# An antibody against a Micromonosporaceae finger-like domain

A glutamate, ringed in the starting model by a histidine, an arginine and a tyrosine from the antibody, marks this site on an MJ0042 family finger-like domain-containing protein from Micromonosporaceae. Every structure and outcome here is a model's prediction, and none comes from an experiment.

Target: MPPDMRLRCTVCGQDYLAPYRNTVNGERFLLCAECDSVWLPGDDTSRPSGHSLSTVFAGHQFRPDEGDWDLIEPVPDGG

Starting antibody Fv: VH: EVQLQQSGPELVKPGASVKMSCKASGYTLTNDIYHWVKQKPGQGLEWIGYIIPDFGRTKYNEKFKGKATLTSDKSSSTAYMELSSLASEDSAVYYCARRDDIVPFAYWGQGTLVTVSA VL: NIMMTQSPSSLAVSAGEKVTMSCKSSQSIPDASGKDYRFAWYQQKPGQSPKLLIYWGSNRASGVPDRFTGSGSGTDFTLTISSVQAEDLAVYYCHQYLRRYTFGGGTKLEIK

Folding the sequences together gives this model.
Amino acid sequence: MPPDMRLRCTVCGQDYLAPYRNTVNGERFLLCAECDSVWLPGDDTSRPSGHSLSTVFAGHQFRPDEGDWDLIEPVPDGG
Amino acid sequence: EVQLQQSGPELVKPGASVKMSCKASGYTLTNDIYHWVKQKPGQGLEWIGYIIPDFGRTKYNEKFKGKATLTSDKSSSTAYMELSSLASEDSAVYYCARRDDIVPFAYWGQGTLVTVSA
Amino acid sequence: NIMMTQSPSSLAVSAGEKVTMSCKSSQSIPDASGKDYRFAWYQQKPGQSPKLLIYWGSNRASGVPDRFTGSGSGTDFTLTISSVQAEDLAVYYCHQYLRRYTFGGGTKLEIK
Repeated sequence: MPPDMRLRCTVCGQDYLAPYRNTVNGERFLLCAECDSVWLPGDDTSRPSGHSLSTVFAGHQFRPDEGDWDLIEPVPDGG
Repeated sequence: EVQLQQSGPELVKPGASVKMSCKASGYTLTNDIYHWVKQKPGQGLEWIGYIIPDFGRTKYNEKFKGKATLTSDKSSSTAYMELSSLASEDSAVYYCARRDDIVPFAYWGQGTLVTVSA
Repeated sequence: NIMMTQSPSSLAVSAGEKVTMSCKSSQSIPDASGKDYRFAWYQQKPGQSPKLLIYWGSNRASGVPDRFTGSGSGTDFTLTISSVQAEDLAVYYCHQYLRRYTFGGGTKLEIK
């Protein structure tokens, strides 16, 4: 896809932000897959995020062999 | 272009700890994440984890939690890895690696050889 | 975790021959757009650090000769060397970087 339509991660600068969904509560967010930084709806993507997958799931009780990435799924952009 | 210079080889006894370094230099150091990779002699590559110095954020492969500890000194552009409770299975070459923008592991250090022997 | 399985584990060819090696992932590894794959190939010559050859499934890294071609989609990826040279003696590793970074076990290429 055209690179100019994608937002660059402002935390690590090494990946684009992509839309994901939290499968536990259904909430959508933007994620940098390289550094796990999260932008919630309304967050300013031009600034470094105060959230990460670890903070999103801080209170979650994980099963064996389950991590935060197992609790999210990609959402097609613009869909 | 980024260059990664790692600390020299280590010969250590079982049960000891070792701390190695990876110093970055070059003109494009605006993105600051360091990855670490293990390679046992004659074997493949195994990702250990990363550190983002600007935010103090680390991520570990579950296999290496409790074994590896990643730290950094942002002012010197240096990342560190400490391996604790060394055993023979920890004998390996350890690489630091960095991405170039969206390009994965474009930069690799020369590796640090760790040899654990009685 | 995403497992990466390379085949063959080793092969030997004469200089000038075409070489094909494969890597299969246990699940699809697209980026969020669904059109690009977070998949790379590395070359490791004896006594050296790994060197990036191919990223995003098929893009050559800077300075990589055009005899190296990456292809594939979904879970099946291929590295092709169209006319092998003596300097291509190496182990080749595939790599997924969608999450929790995993490498294949390697394919050792020898030149007869």

Numbering runs sequentially along each chain. Antibody residues are labelled heavy-chain or light-chain; the others, including that glutamate, Glu34, are the target's. Each mutant is compared with the parent, the best design so far.

## 1. Heavy-chain R57H with light-chain D36I, R99I and R100H

Heavy-chain Arg57 hydrogen-bonds to Ser37. Light-chain Arg99 rests on Trp69, while light-chain Asp36 and Arg100 only graze the target. Predicted affinity is lower, and the parent stays. No reliable pose emerges, so the loss cannot be traced to any one edit.

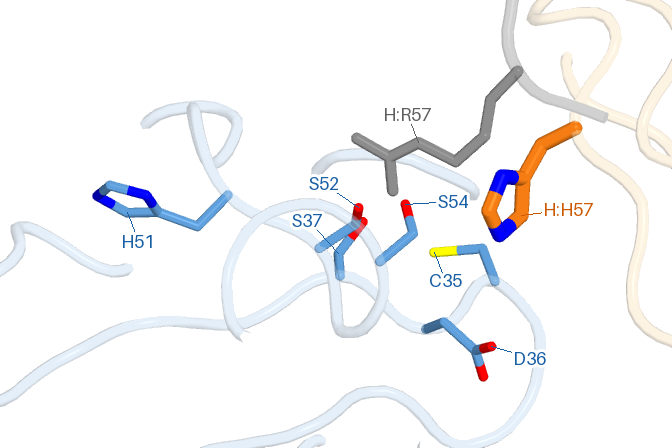
Heavy-chain R57H near Cys35, Asp36 and Ser37, with the old side chain gray, the new orange and the target blue. These views use one predicted model apiece and draw its polar contacts as dashes; the discussion ignores those that don't recur across predictions.

## 2. Heavy-chain D101E and V103L with light-chain S33L and K35Y

Of the residues replaced, only heavy-chain Asp101 has a steady contact, a salt bridge with Arg8. Predicted affinity is higher, and all four edits carry forward.

Heavy-chain Glu101 keeps the bridge, while heavy-chain Leu103 makes no lasting contact. Light-chain Leu33 lies against Arg6, and light-chain Tyr35 covers Met1 and hydrogen-bonds to its backbone. The extra buried surface may help, but the credit belongs to the group.

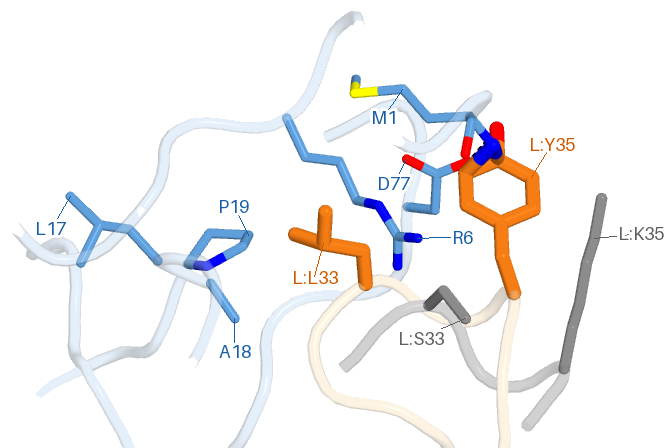
Light-chain K35Y and S33L near Met1 and Arg6.

## 3. Heavy-chain R57I

Heavy-chain Arg57 hydrogen-bonds to Ser37 and the Cys35 backbone. With isoleucine, predicted affinity is lower and the pose uncertain, so arginine stays. A short hydrocarbon side chain cannot donate those bonds, and losing arginine's reach could also explain the first mutant.

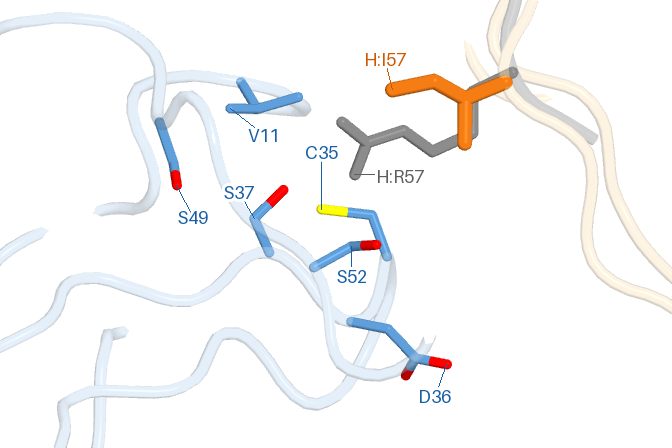
Heavy-chain R57I near Cys35, Asp36 and Ser37.

## 4. Heavy-chain I33V

Heavy-chain Ile33 sits against Cys12, Gln14 and Glu34. Trimming it to valine gives higher predicted affinity and a new parent.

The valine still touches Cys12 and Gln14 but leaves Glu34. Heavy-chain His35 switches its hydrogen bond from Glu34 to Gln14, heavy-chain Ile52 reaches Cys12, and heavy-chain Lys59 trades its Asp36 salt bridge for the Glu34 backbone. Removing a carbon probably lets the surfaces settle together more comfortably.

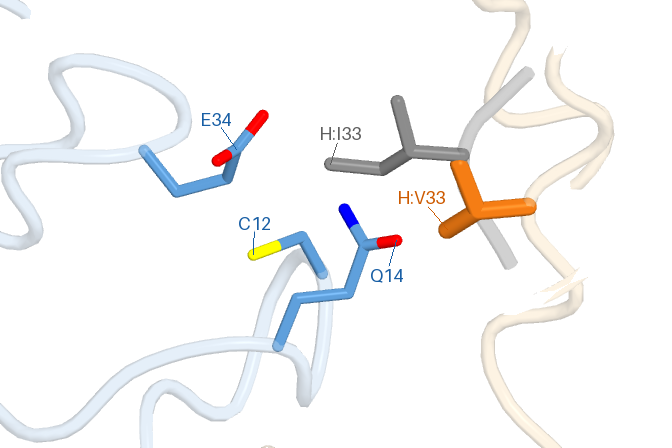
Heavy-chain I33V with Cys12, Gln14 and Glu34.

## 5. Light-chain W56V

Light-chain Trp56 leans on Met1. Predicted affinity is about the same with valine, and the edit is not kept. The Met1 contact disappears, while heavy-chain Tyr50 gains packing on Glu34. Chain ends are often mobile, so covering this one may be worth little.

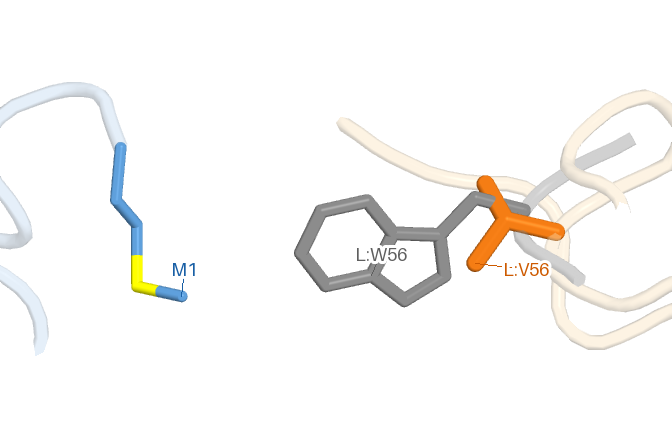
Light-chain W56V beside Met1.

## 6. Light-chain Y35Q

In the current parent, light-chain Tyr35 has no persistent target contact. Glutamine leaves predicted affinity essentially unchanged, so tyrosine remains. The new side chain only brushes Arg6, and the ring appears dispensable here.

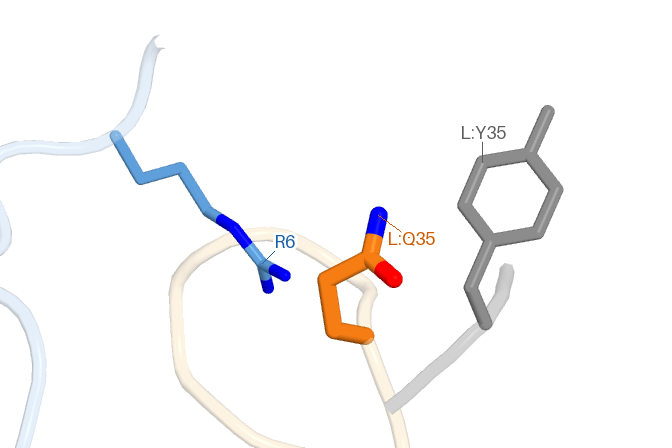
Light-chain Y35Q near Arg6, with the old binder laid onto the new pose.

## 7. Heavy-chain N31P and I102A

Heavy-chain Asn31 touches Cys12 and hydrogen-bonds to the Val11 backbone; heavy-chain Ile102 lies across Gln14, Asp15 and Tyr16. The pair is dropped because predicted affinity is lower.

The pose shifts. The proline touches Cys12 and makes a backbone hydrogen bond to Gln14, but the alanine reaches only Tyr16, and heavy-chain Val33 and Ile52 leave Cys12. Either a stiffened loop or lost nonpolar bulk could be responsible.

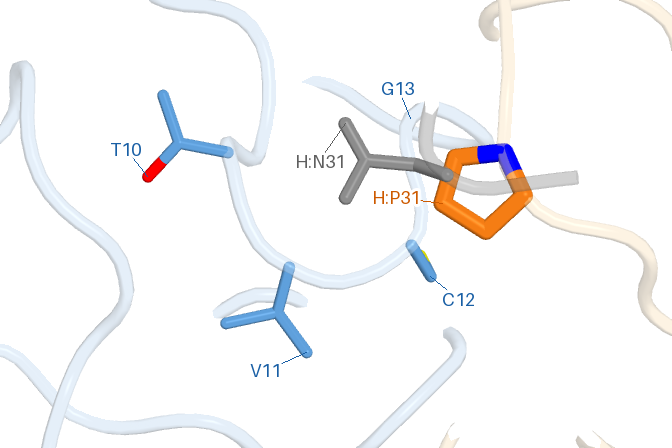
Heavy-chain N31P beside Thr10, Val11, Cys12 and Gly13.

## 8. Light-chain Y101M

Light-chain Tyr101 both hydrogen-bonds to Glu34 and presses against it. Methionine brings lower predicted affinity, and the parent stands.

It scarcely reaches Glu34, and heavy-chain His35 swings back there from Gln14. Methionine has neither a ring to support the glutamate nor a hydroxyl to bond with its carboxylate, which likely explains the loss.

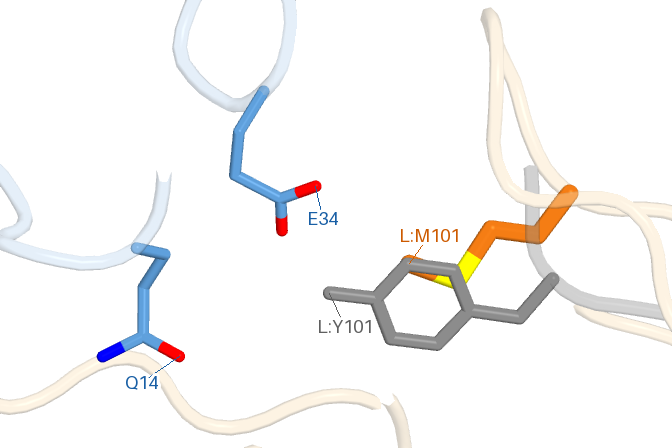
Light-chain Y101M near Gln14 and Glu34.

## 9. Heavy-chain Y50R, I52R and I102L with light-chain Y101I

Heavy-chain Tyr50 bonds to the Glu34 backbone, heavy-chain Ile52 touches Cys12, and heavy-chain Ile102 spans Gln14 to Tyr16. Light-chain Tyr101 holds Glu34. Predicted affinity is lower, and none of the edits is kept.

In a shifted pose, heavy-chain Arg50 forms a salt bridge with Asp36, heavy-chain Arg52 meets Cys12 and Cys35, and the leucine covers Arg8, Asp15 and Tyr16. Light-chain Ile101 loses Glu34, a plausible cause given the previous mutant, though not an isolated one.

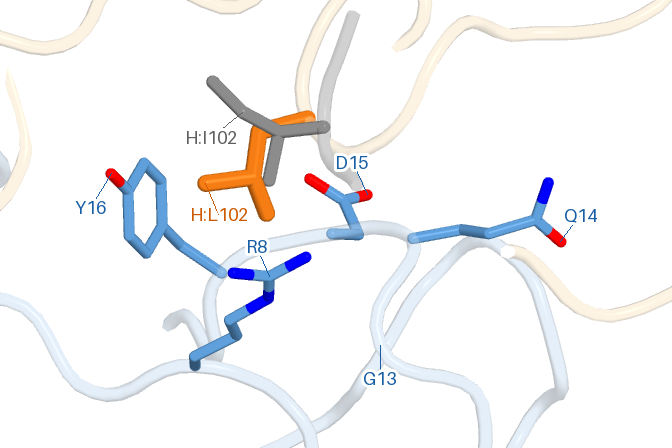
Heavy-chain I102L near Arg8, Gln14, Asp15 and Tyr16.

## 10. Heavy-chain N31T

Heavy-chain Asn31 bonds to the Val11 backbone and rests on Cys12. Predicted affinity hardly moves, and the parent is retained. Threonine only skims both residues, suggesting that the asparagine's hydrogen bond adds little overall.

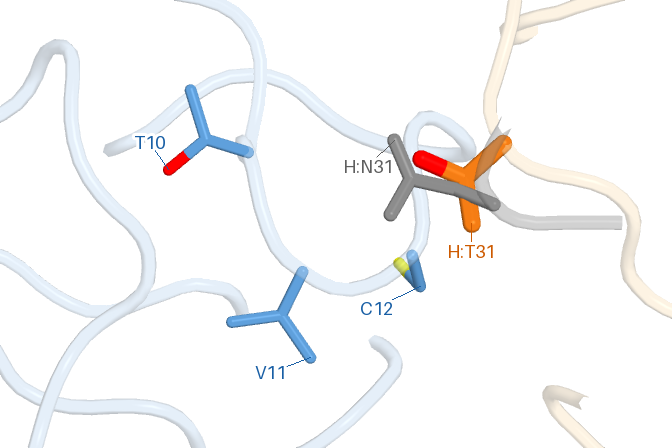
Heavy-chain N31T beside Thr10, Val11 and Cys12.

## 11. Heavy-chain P53A

Heavy-chain Pro53 makes no steady contact with the target. Predicted affinity is higher with alanine, which joins the parent.

Alanine makes none either, but heavy-chain Asn31 gains a hydrogen bond to the Thr10 backbone. Removing proline's constraint may let neighbouring loops adjust; direct contacts do not explain the gain.

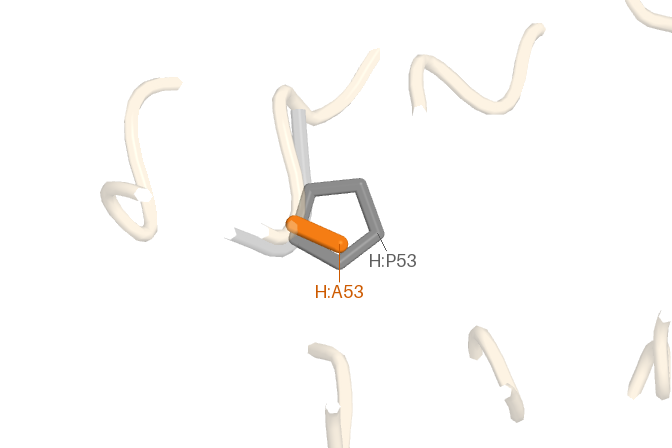
Heavy-chain P53A, with no target residue close enough to draw.

## 12. Light-chain R38K

Light-chain Arg38 forms a salt bridge with Asp15. Lysine gives about the same predicted affinity and is not adopted here. The bridge survives, so either positive side chain seems adequate.

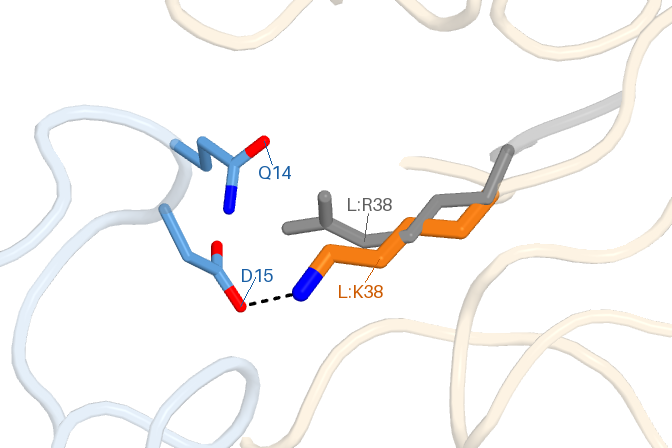
Light-chain R38K near Gln14 and Asp15.

## 13. Light-chain Y101V

This edit replaces the tyrosine that supports and hydrogen-bonds to Glu34. Predicted affinity is far lower, and the tyrosine stays.

Valine makes no lasting contact, and the pose shifts: heavy-chain Tyr50 loses its bond to Glu34, and heavy-chain His35 leaves Gln14. Like methionine and isoleucine, valine offers no hydroxyl, and its shortness may deepen the loss.

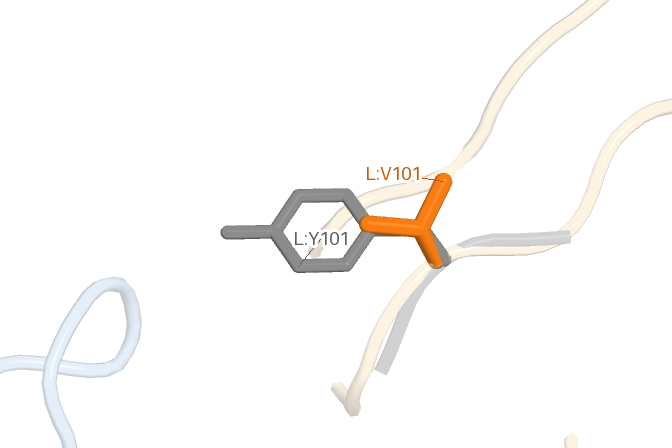
Light-chain Y101V, with the old binder laid onto the new pose and no target residue close enough to draw.

## 14. Heavy-chain V33M, Y34F and I102E with light-chain R100Y

Heavy-chain Val33 touches Cys12 and Gln14, and heavy-chain Ile102 covers Gln14 to Tyr16. Heavy-chain Tyr34 and light-chain Arg100 lack steady contacts. The result is far lower predicted affinity, so the parent stands.

The pose moves, leaving the methionine grazing Gln14 and Glu34 and the new glutamate without a partner. Neither new aromatic residue engages. Crowding by methionine and repulsion between the glutamate and Asp15 are both possible causes.

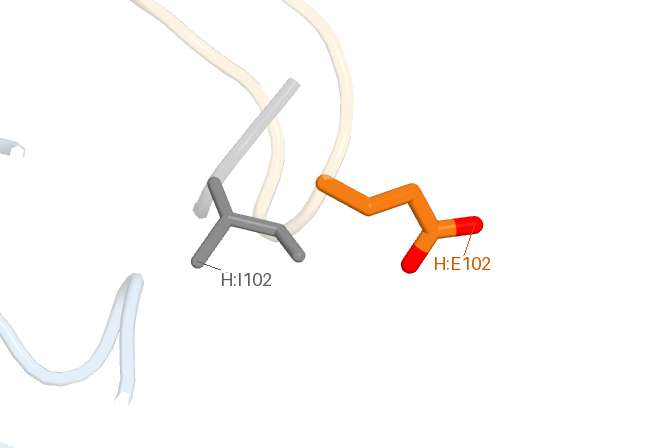
Heavy-chain I102E, with the old binder laid onto the new pose and no target residue close enough to draw.

## 15. Heavy-chain N31G with light-chain R38K

Heavy-chain Asn31 bonds to the Thr10 and Val11 backbones and touches Val11 and Cys12; light-chain Arg38 pairs with Asp15. Together the edits give higher predicted affinity, and both carry forward.

Lysine keeps the salt bridge. Glycine makes little contact, but its neighbour, heavy-chain Thr30, now settles on Thr10, Cys12 and Gly13. Since R38K alone was neutral, glycine is the likelier cause, perhaps allowing a closer approach than asparagine, threonine or proline.

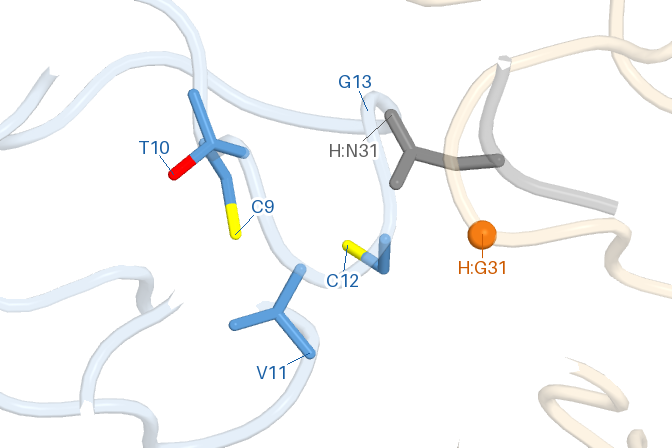
Heavy-chain N31G beside the target loop from Cys9 to Gly13.

## 16. Heavy-chain G31N, E101D and I102E with light-chain L33Y

Heavy-chain Ile102 covers Arg8, Asp15 and Tyr16 and shares a backbone hydrogen bond with Gly13. The other three residues touch the target only lightly. Predicted affinity is far lower, and the edits are discarded.

The pose shifts and heavy-chain Thr30 loses its packing, while the restored asparagine and aspartate barely engage. Heavy-chain Glu102 gains a salt bridge with Arg8, and light-chain Tyr33 reaches Met1, Arg6 and Leu17. These gains apparently cannot offset the lost fit, though no single edit can be blamed.

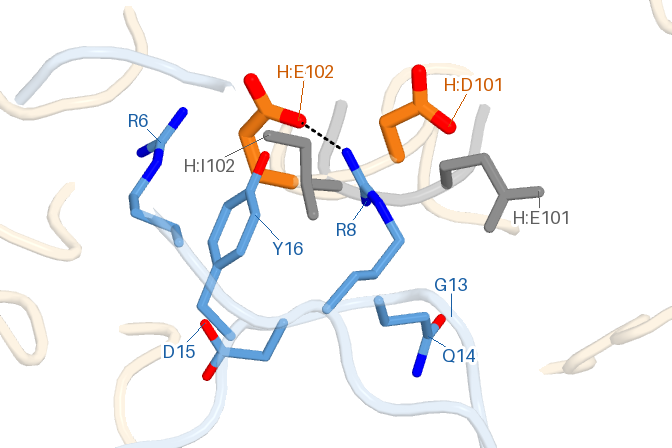
Heavy-chain I102E and E101D near Arg8, Gln14, Asp15 and Tyr16.

## What this target wants from a binder

The best design is mutant 15, carrying heavy-chain N31G, I33V, P53A, D101E and V103L with light-chain S33L, K35Y and R38K. Its predicted affinity is far higher than the starting antibody's, and its interface is modelled with moderate confidence.

Final design: VH: EVQLQQSGPELVKPGASVKMSCKASGYTLTGDVYHWVKQKPGQGLEWIGYIIADFGRTKYNEKFKGKATLTSDKSSSTAYMELSSLASEDSAVYYCARRDEILPFAYWGQGTLVTVSA VL: NIMMTQSPSSLAVSAGEKVTMSCKSSQSIPDALGYDYKFAWYQQKPGQSPKLLIYWGSNRASGVPDRFTGSGSGTDFTLTISSVQAEDLAVYYCHQYLRRYTFGGGTKLEIK

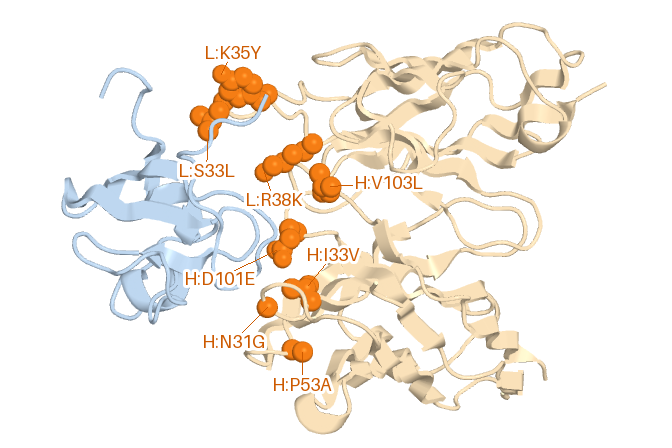
The final complex, with the target pale blue, the binder pale orange and side chains that differ from the start as orange spheres.

The predictions favor surrounding Glu34 with hydrogen-bond donors and positive charge. Light-chain Tyr101 is the best-tested partner, joined by heavy-chain Tyr50, Lys59 and Arg99. Nearby, the Cys35 backbone and Ser37 suit a long donor, heavy-chain Arg57.

Around Cys12 and Gln14, they favor small side chains, heavy-chain Gly31 and Val33, with heavy-chain Thr30 and Ile52 packing alongside and heavy-chain His35 bonding to Gln14. Behind the interface, alanine is preferred to heavy-chain Pro53. Asp15 accepts arginine or lysine at light-chain position 38. Nonpolar heavy-chain Ile102 appears to suit the patch from Arg8 to Tyr16, although it was never changed alone. Contacts with Met1 seem optional.

The predictions argue against nonpolar replacements for light-chain Tyr101 or heavy-chain Arg57 and, less certainly, against bulk at heavy-chain position 33 or negative charge at heavy-chain position 102.